# Exploring an antibody interface on alpha-catulin

The starting design is an antibody Fv that sits against a helical surface of alpha-catulin from Araneoidea spiders. The target sequence may represent just one domain of the protein.

Target: MSSYNPRERPLRGDKTLNAIVRCGQAVHLSIERFVTLGEAMADDNAEIKVDMYEACRDARAAGQCTLSHVVFELN

Starting design: VH: DVQLKQSGPGLVQPSQSLSITCTVSGFSLSKRAVHWVRQSPGKGLEWLGVIYQGGGTDYNAAFISRLTISKDNSKSQVFFKMNSLQANDTGIYYCGRALGDYVIAYWGQGTSVTVSS VL: DIQMTQTTSSLSASLGDRVTISCRASQDIGDNLNWYQQKPDGTVKLLIYYDENLISGVPSRFSGSGSGTDYSLTISNLEQEDIATYFCQQNLEFPFTFGGGTKLEIK

Structure prediction before any mutation:
């Protein structure tokens, strides 16, 4: 077995943490595309404008909550 | 209708600061991000930075040491300040309203800046 | 930084032609690709965002296509008002970067 040394052994959490960060970044990109398309549609269509902007605001907020959770797990 | 109107100097002396005000109408700065882009003969179009709805910013690393973007939501104004201008900073400077956070959909008319040697 | 390359700097075509302007990224940008039109007076407009989405008010003769590193803007049935310089731009990661532009002239 490898000698126990807390400074030498790579932590399993480092690989897991990196995967969580990459997943959070991918989610952020997907939400941004949804918001961009939704705002473009809302700009074109007064009938859906209010509801679509609200959906986009909620999507942004959900994305920020997800990113904040990822940042919290990193610290 | 969405408009971005820019003011600022046309001629700047070397080592001086550039200040441009982008006055917006047809949208709220509390709801939309604003980007800055310049166009120069030597480097073409360059993205400079963005100010977000809440006032946070991101900058192009090549400019971060001398560039400040700020705003006043109640006045519908975005402020661009860049220090220590040199001849290669000559160009046209644009502000633009975002669609989402990262697509520059509506552009100002541009501010032509000449840095005399 | 991600480099955006438009190898054709200038292009001449006749009214009514189909014109294709190419753009290549130095890495996969996952359709994070936008197209801009700059008129001779310096006016800049967004044409297409995220590869294929046409902004409202832009004529349907404009279209975008591509994936990965290779992208194209196509103008069908070229009109006089299409005299401009066309730029691609990636917005996958900071700093956002632009192609060198393709100036379109009509014979």
């Amino acid at each position: 077995m490898s000698s126990y040394n807390p400074r030498e052994r790579p932590l399993r959490g480092d690989k897991t943490l990196n995967a969580i960060v990459r997943c959070g970044q991918a989610v952020h990109l997907s939400i941004e595309r949804f918001v961009t398309l939704g705002e473009a549609m809302a700009d074109d269509n007064a009938e859906i404008k209010v509801d679509m902007y609200e959906a986009c605001r909620d999507a942004r907020a959900a994305g920020q909550c997800t990113l904040s959770h990822v940042v919290f797990e990193l610290n | 209708d969405v408009q971005l109107k820019q003011s600022g100097p046309g001629l700047v002396q070397p080592s001086q600061s550039l200040s441009i005000t982008c006055t917006v109408s047809g949208f709220s700065l509390s709801k939309r991000a604003v980007h800055w882009v310049r166009q120069s003969p030597g480097k073409g179009l360059e993205w400079l930075g963005v100010i977000y709805q809440g006032g946070g910013t991101d900058y192009n690393a090549a400019f971060i040491s001398r560039l400040t973007i700020s705003k006043d939501n109640s006045k519908s104004q975005v402020f661009f300040k860049m220090n220590s201008l040199q001849a290669n900073d000559t160009g046209i400077y644009y502000c633009g309203r975002a669609l989402g956070d990262y697509v520059i959909a509506y552009w100002g008319q541009g501010t032509s800046v000449t840095v005399s040697s | 930084d991600i480099q955006m390359t438009q190898t054709t700097s200038s292009l001449s075509a006749s009214l009514g032609d189909r014109v294709t302007i190419s753009c290549r990224a130095s890495q996969d940008i996952g359709d994070n690709l936008n197209w801009y039109q700059q008129k001779p007076d310096g006016t800049v407009k967004l044409l297409i965002y995220y590869d294929e989405n046409l902004i409202s008010g832009v004529p349907s003769r404009f279209s975008g296509s591509g994936s990965g590193t290779d992208y194209s803007l196509t103008i069908s049935n070229l009109e006089q008002e299409d005299i401009a310089t066309y730029f691609c731009q990636q917005n996958l990661e900071f700093p956002f970067t632009f192609g060198g532009g393709t100036k379109l002239e009509i014979k």

Every structure here is a prediction, and every statement about binding is inferred from those structures without any measurement. Antibody residues carry H: or L: for the heavy or light chain and are numbered sequentially along each. Residues without a prefix belong to the target.

In CDR-H3, H:Leu99 lies against Thr36, Glu39 and Ala40, while the backbones of H:Gly100 and H:Asp101 hydrogen-bond to Glu39 and Glu32. H:Asp101 also pairs with Arg60. H:Arg32 in CDR-H1 forms salt bridges with Glu39 and Asp43, and H:Arg97 joins it at Asp43. Alongside, L:Tyr49 and L:Tyr50 cover Arg33, Thr36, Leu37 and Ala40.

## 1. What does L:D31E/L:Y49E/L:L92Y do?

It is predicted to destabilize the complex severely, and the mutant cannot be placed reliably on the target. L:Asp31 and L:Leu92 only graze Arg33 and Leu29, but the framework residue L:Tyr49 rests on Thr36, Leu37 and Ala40. Glutamate plausibly suits that largely nonpolar patch poorly, though all three changes could contribute.

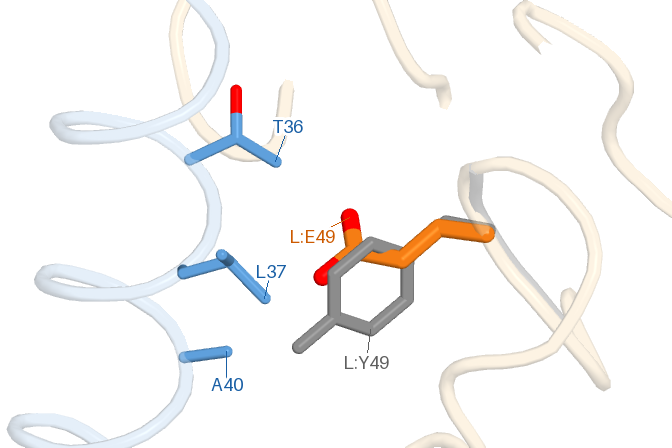
L:Y49E, laid onto the earlier pose, is shown with Thr36, Leu37 and Ala40, with the old side chain gray, the new one orange and target residues blue. Dashes in these pictures mark polar contacts in a single prediction; the discussion ignores those that don't recur across predictions.

## 2. How does H:G100Y/H:D101Y/L:Y50E fare?

Predicted affinity falls sharply, and no dependable binding mode emerges. Two bulky rings enter the stretch of CDR-H3 whose backbone bonds to Glu39 and Glu32, where they may not fit. The mutant also gives up the salt bridge to Arg60 and the L:Tyr50 ring over Arg33 and Thr36.

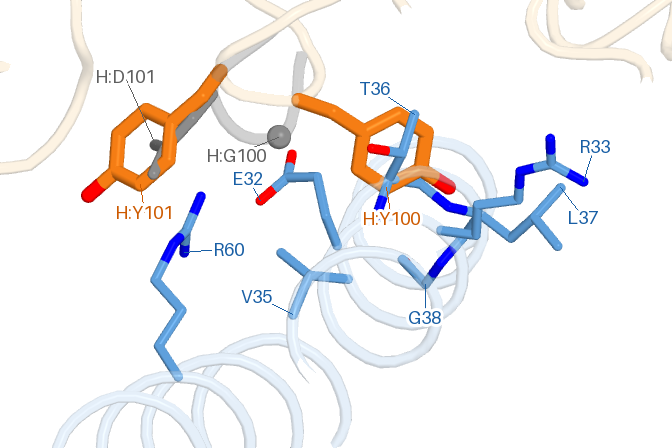
H:G100Y/H:D101Y is overlaid on the earlier pose near Glu32, Val35, Thr36 and Arg60.

## 3. Does L:I55L/L:F96L make a difference?

Predicted affinity is essentially unchanged. Neither position makes a lasting contact with the target before or after, and both stay hydrophobic. The starting design remains the best design so far.

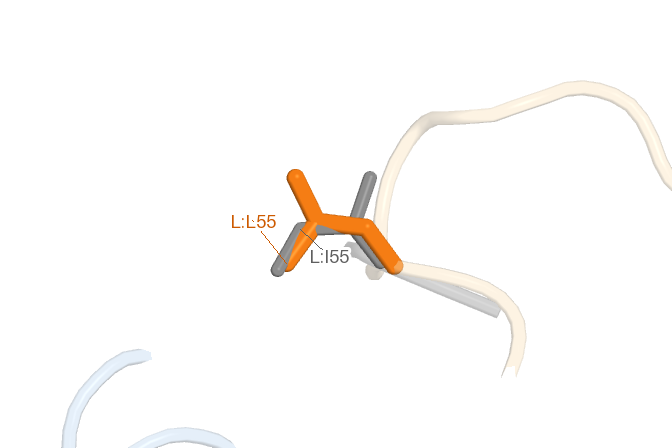
L:I55L is shown with no target residue close enough to draw.

## 4. What happens with H:V34I/H:D101N/H:Y106R?

This mutant is expected to enhance affinity and becomes the best design so far. H:Asp101 paired with Arg60 but also held a negative charge close to Glu32. Neutral asparagine keeps the backbone bond to Glu32, settles against that residue and hydrogen-bonds to Arg60, while H:Tyr102 now reaches His28.

Relief of charge repulsion is a reasonable explanation, although it is not tested alone. Neither H:Ile34 nor H:Arg106 touches the target consistently, and the old H:Tyr106 only brushed Asp43.

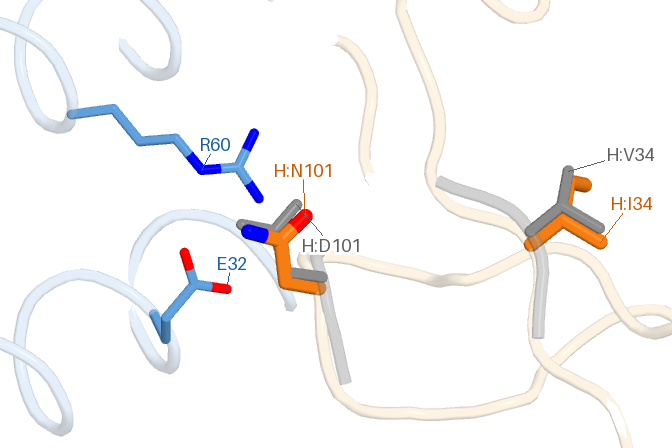
H:D101N/H:V34I is shown with Glu32 and Arg60.

## 5. What is the effect of H:L99H/H:N101H?

The result is a large predicted loss, with the antibody's position left uncertain. Leucine offered a nonpolar surface to Thr36, Glu39 and Ala40, and asparagine fitted between Glu32 and Arg60. Two rigid, polar rings may be hard to accommodate together in this short stretch.

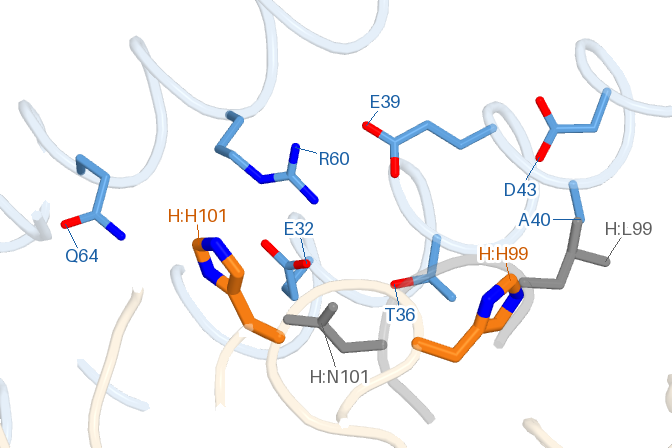
H:L99H/H:N101H is shown with target residues including Glu32, Thr36, Glu39, Ala40 and Arg60.

## 6. Where does H:L99F/H:Y102A/L:N53K rank?

It ranks far lower and has no well-defined placement. Alanine removes the H:Tyr102 ring that lay against His28 and Glu32 and hydrogen-bonded to His28. Phenylalanine adds bulk over Thr36 and Ala40, and lysine puts a charge where L:Asn53 skimmed Leu37. Their effects cannot be separated.

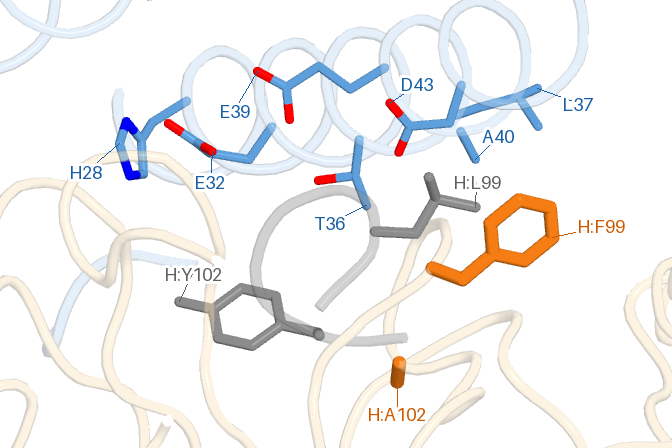
H:L99F/H:Y102A is shown with His28, Glu32, Thr36, Glu39, Ala40 and their neighbors.

## 7. How does the complex respond to H:K31D/H:A33V?

Predicted affinity rises, and both changes are carried forward. Neither original CDR-H1 residue held a contact, but H:Asp31 now leans on Tyr53 and H:Val33 just reaches Arg60. Replacing a positive charge with a negative one may also suit the nearby Arg57 and Arg60.

The whole pose shifts: H:Asn101 and the H:Tyr102 backbone gain hydrogen bonds to Glu32, while H:Tyr102 stops resting on His28. The benefit may therefore come partly from reseating the antibody.

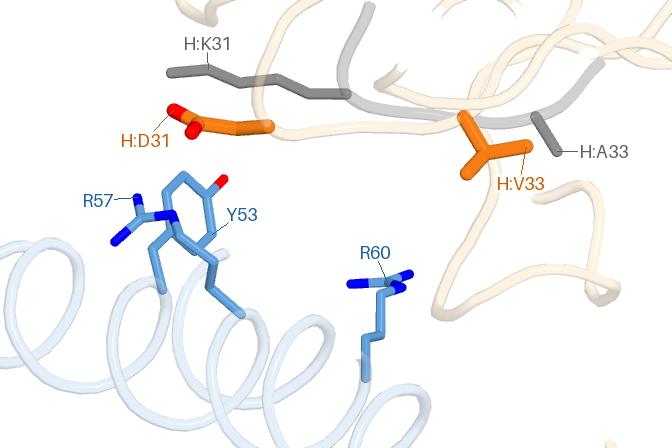
H:K31D/H:A33V is shown with Tyr53, Arg57 and Arg60.

## 8. What comes of H:G100Q/L:N32W?

The pair is expected to reduce affinity greatly, and the prediction settles on no clear arrangement. In the best design so far, the H:Gly100 backbone bonds to both Glu39 and Arg60, an approach that may leave no room for a side chain. Tryptophan also adds considerable bulk where L:Asn32 lightly met Arg33.

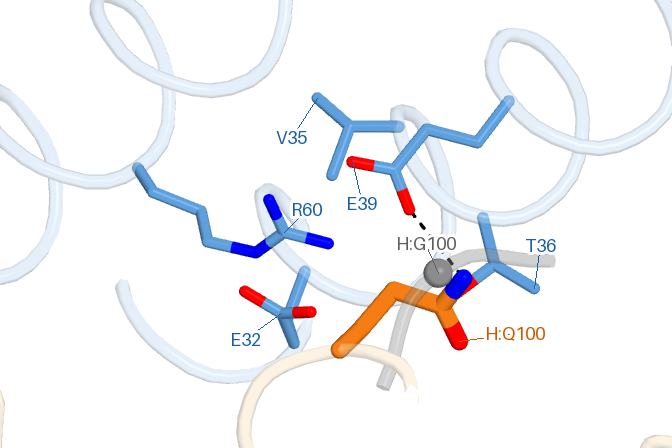
H:G100Q is shown with Glu32, Val35, Thr36, Glu39 and Arg60.

## 9. How does H:V33W/H:V103N compare?

It brings a steep predicted loss. H:Asn103 replaces valine's nonpolar contact with Thr36 by a hydrogen bond, and H:Tyr102 bonds to His28. However, H:Trp33 makes no persistent contact, and both H:Asp31 and H:Arg32 lose interactions with Tyr53. The large ring may disturb CDR-H1, and the new hydrogen bonds evidently do not compensate.

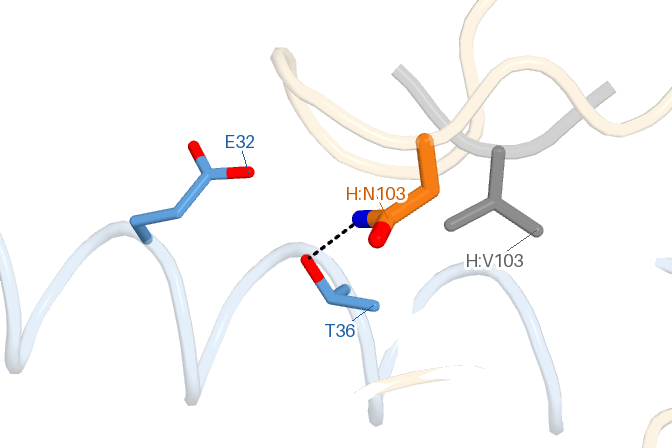
H:V103N is shown with Glu32 and Thr36.

## 10. What does H:R32N/L:Y50F do?

It is predicted to destabilize the complex. H:Arg32 formed salt bridges with Glu39 and Asp43 and a hydrogen bond to Tyr53, all of which the short, neutral asparagine loses. H:Leu99 also leaves Thr36, although the light chain gains contacts with Leu29 and Leu37. L:Phe50 covers Arg33 and Thr36 as tyrosine did, so the missing arginine is the likelier cause.

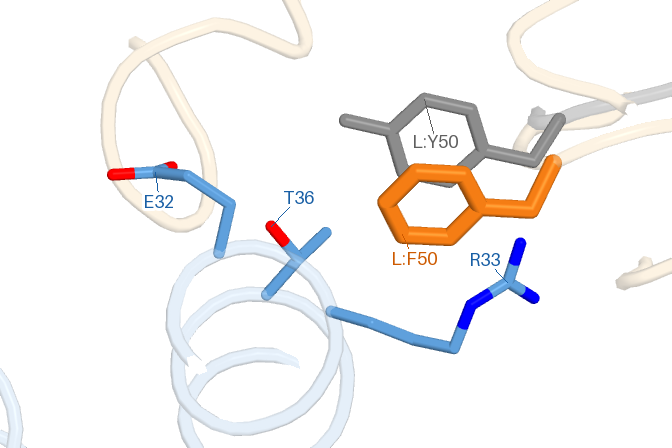
L:Y50F is shown with Glu32, Arg33 and Thr36.

## 11. What happens with H:R97E/H:G100D?

Predicted affinity falls a long way, and no trustworthy complex forms. Glutamate reverses the charge that paired with Asp43, while aspartate adds another acid where the glycine backbone met Glu39. Both are likely to be repelled by this acidic stretch of helix.

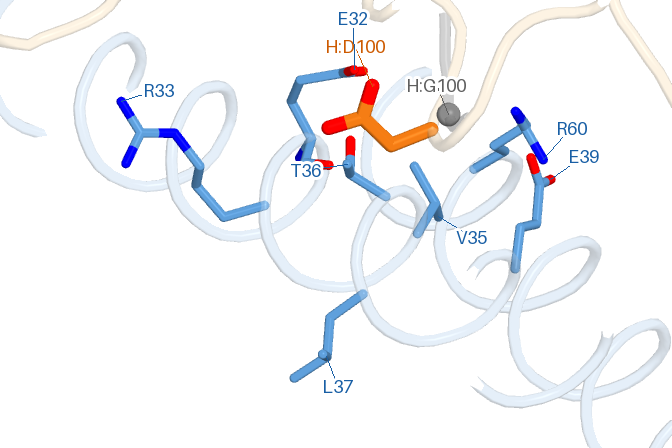
H:G100D is superimposed on the earlier pose near Glu32, Thr36, Glu39 and Arg60.

## 12. How does L:N32R/L:F96L fare?

This pair is predicted to stabilize the complex and becomes the best design so far. Where asparagine only grazed Arg33, the longer L:Arg32 lies against Leu29. It brings a like charge near Arg33, but L:Asp31 now forms a salt bridge with that residue, perhaps offsetting the cost.

L:Leu92 also meets Leu29, and H:Tyr102 bonds to His28 in place of its backbone bond to Glu32. H:Val103 leaves Thr36. L:Leu96 has no contact and was part of the neutral third mutant, which points to the arginine without proving its role.

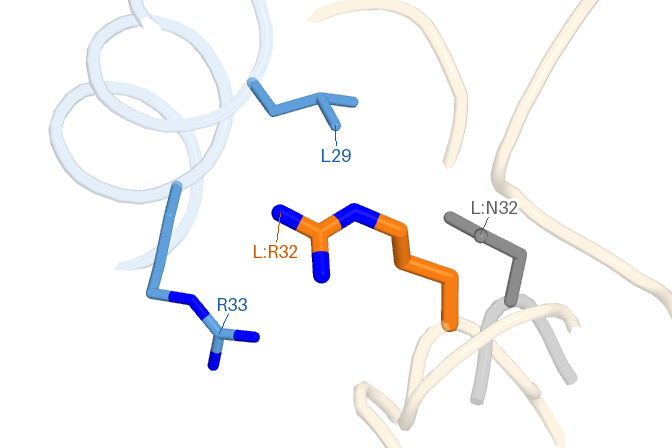
L:N32R is shown with Leu29 and Arg33.

## 13. Where does H:R32H/H:L99H rank?

It ranks much lower. H:His99 keeps leucine's contacts and adds a hydrogen bond to Asp43, so histidine can fit here. H:His32, however, retains only a contact with Tyr53 and loses the salt bridges to Glu39 and Asp43. H:Arg106 picks up Asp43, but H:Asp31 leaves Tyr53 and H:Tyr102 loses its bond to His28. Again, the original arginine appears hard to replace.

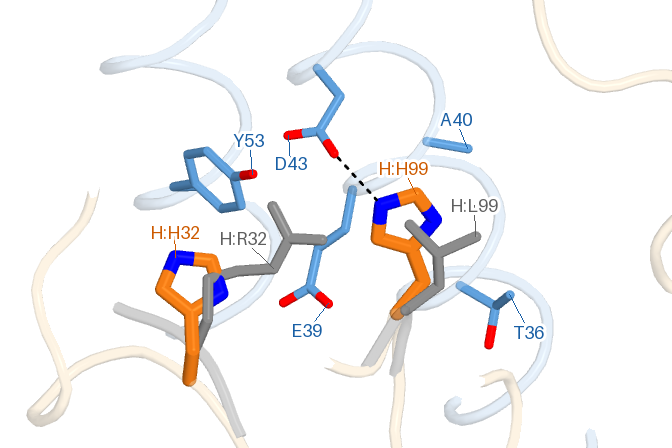
H:R32H/H:L99H is shown with Thr36, Glu39, Ala40, Asp43 and Tyr53.

## 14. What is the effect of H:L99W/H:Y102S/L:Y50F?

The combination is expected to reduce affinity. H:Trp99 covers the same residues as leucine and bonds to Asp43, and L:Phe50 preserves tyrosine's contacts. H:Ser102 hydrogen-bonds to Glu32 but has no ring to rest against it and no longer reaches His28. That may explain the predicted loss, although the contacts alone do not settle it.

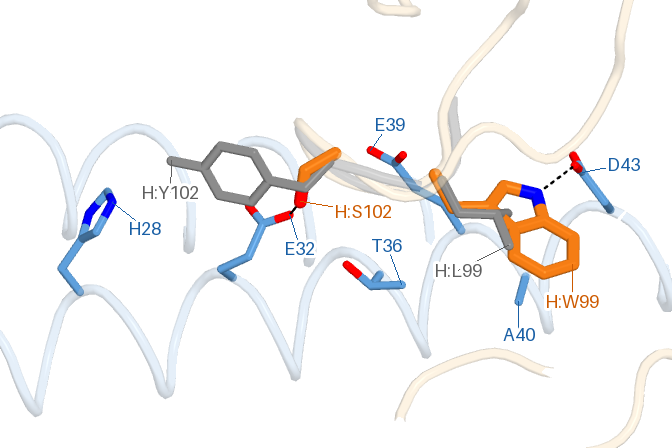
H:L99W/H:Y102S is shown with His28, Glu32, Thr36, Glu39, Ala40 and Asp43.

## 15. What comes of H:N101D/H:R106Y?

Restoring these two starting residues gives a large predicted loss. H:Asp101 regains its salt bridge with Arg60, along with the like charge beside Glu32. H:Tyr106 hydrogen-bonds to Asp43, but H:Arg32 loses its salt bridge there, and L:Asp31 parts from Arg33.

Since H:Ile34 stays in place, this supports the other two changes from the fourth mutant, without distinguishing between them. Both make the loop more positive, which may suit the acidic helix.

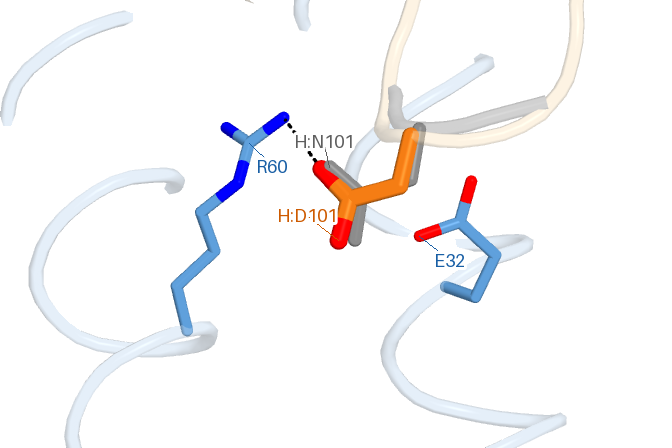
H:N101D is shown with Glu32 and Arg60.

## 16. How does H:Y102W/L:Y49G compare?

Predicted affinity falls substantially. H:Trp102 lies against Leu29 and Glu32 but lacks tyrosine's bond to His28, while glycine leaves no ring over Thr36 and Leu37. L:Asn53 and L:Ser56 make new contacts, yet CDR-H1 loosens on Tyr53 and the L:Asp31 salt bridge disappears. The pattern suggests that one or both tyrosines help seat the wider interface.

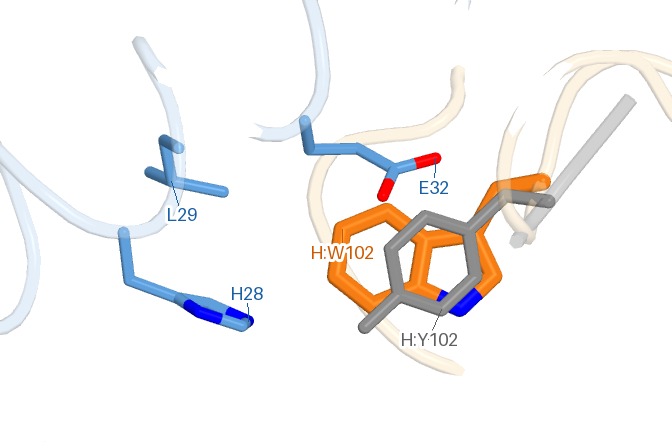
H:Y102W is shown with His28, Leu29 and Glu32.

## 17. What does H:Q53Y/H:G100L do?

It is predicted to destabilize the complex heavily, leaving the binding mode unresolved. Tyrosine enlarges a CDR-H2 residue that only skirted Glu39 and Arg60, and leucine replaces the glycine whose backbone bonds to Glu39. Aromatic, polar, acidic and aliphatic replacements for H:Gly100 all end this way. Lack of space is a plausible common cause, though each came with other changes.

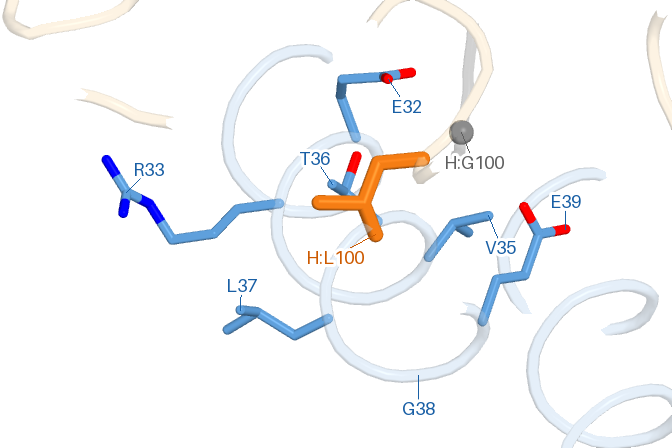
H:G100L is laid onto the earlier pose near Glu32, Val35, Thr36 and Glu39.

## What does this target want from a binder?

The best design overall is the twelfth mutant, which combines H:K31D/H:A33V/H:V34I/H:D101N/H:Y106R with L:N32R/L:F96L. It ranks far higher than the start, and its predicted interface is moderately confident.

Final design: VH: DVQLKQSGPGLVQPSQSLSITCTVSGFSLSDRVIHWVRQSPGKGLEWLGVIYQGGGTDYNAAFISRLTISKDNSKSQVFFKMNSLQANDTGIYYCGRALGNYVIARWGQGTSVTVSS VL: DIQMTQTTSSLSASLGDRVTISCRASQDIGDRLNWYQQKPDGTVKLLIYYDENLISGVPSRFSGSGSGTDYSLTISNLEQEDIATYFCQQNLEFPLTFGGGTKLEIK

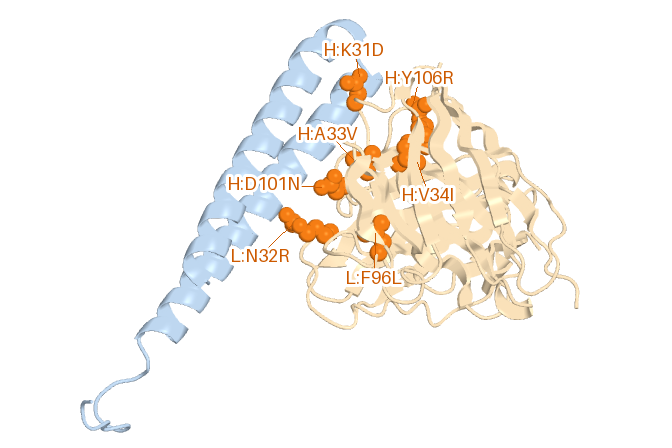
The final complex is shown with the target pale blue, the binder pale orange and side chains that differ from the start as orange spheres.

The predictions favor long, positive side chains at H:32 and H:97, facing Glu39 and Asp43. In CDR-H3 they favor leucine at H:99 over Thr36 and Ala40, glycine at H:100 for a close backbone approach, neutral asparagine at H:101 beside Glu32, and tyrosine at H:102 to reach His28. Aromatic rings at L:49 and L:50 cover Arg33, Thr36 and Leu37.

At the edges, the favored design has H:Asp31 against Tyr53, a compact valine at H:33, L:Asp31 paired with Arg33, and L:Arg32 and L:Leu92 on Leu29. Because changes came in groups, these preferences remain inferences. The predictions argue against acids facing the target's acidic residues, any side chain at H:100, and giving up the arginine salt bridges or aromatic contacts in exchange for an extra hydrogen bond.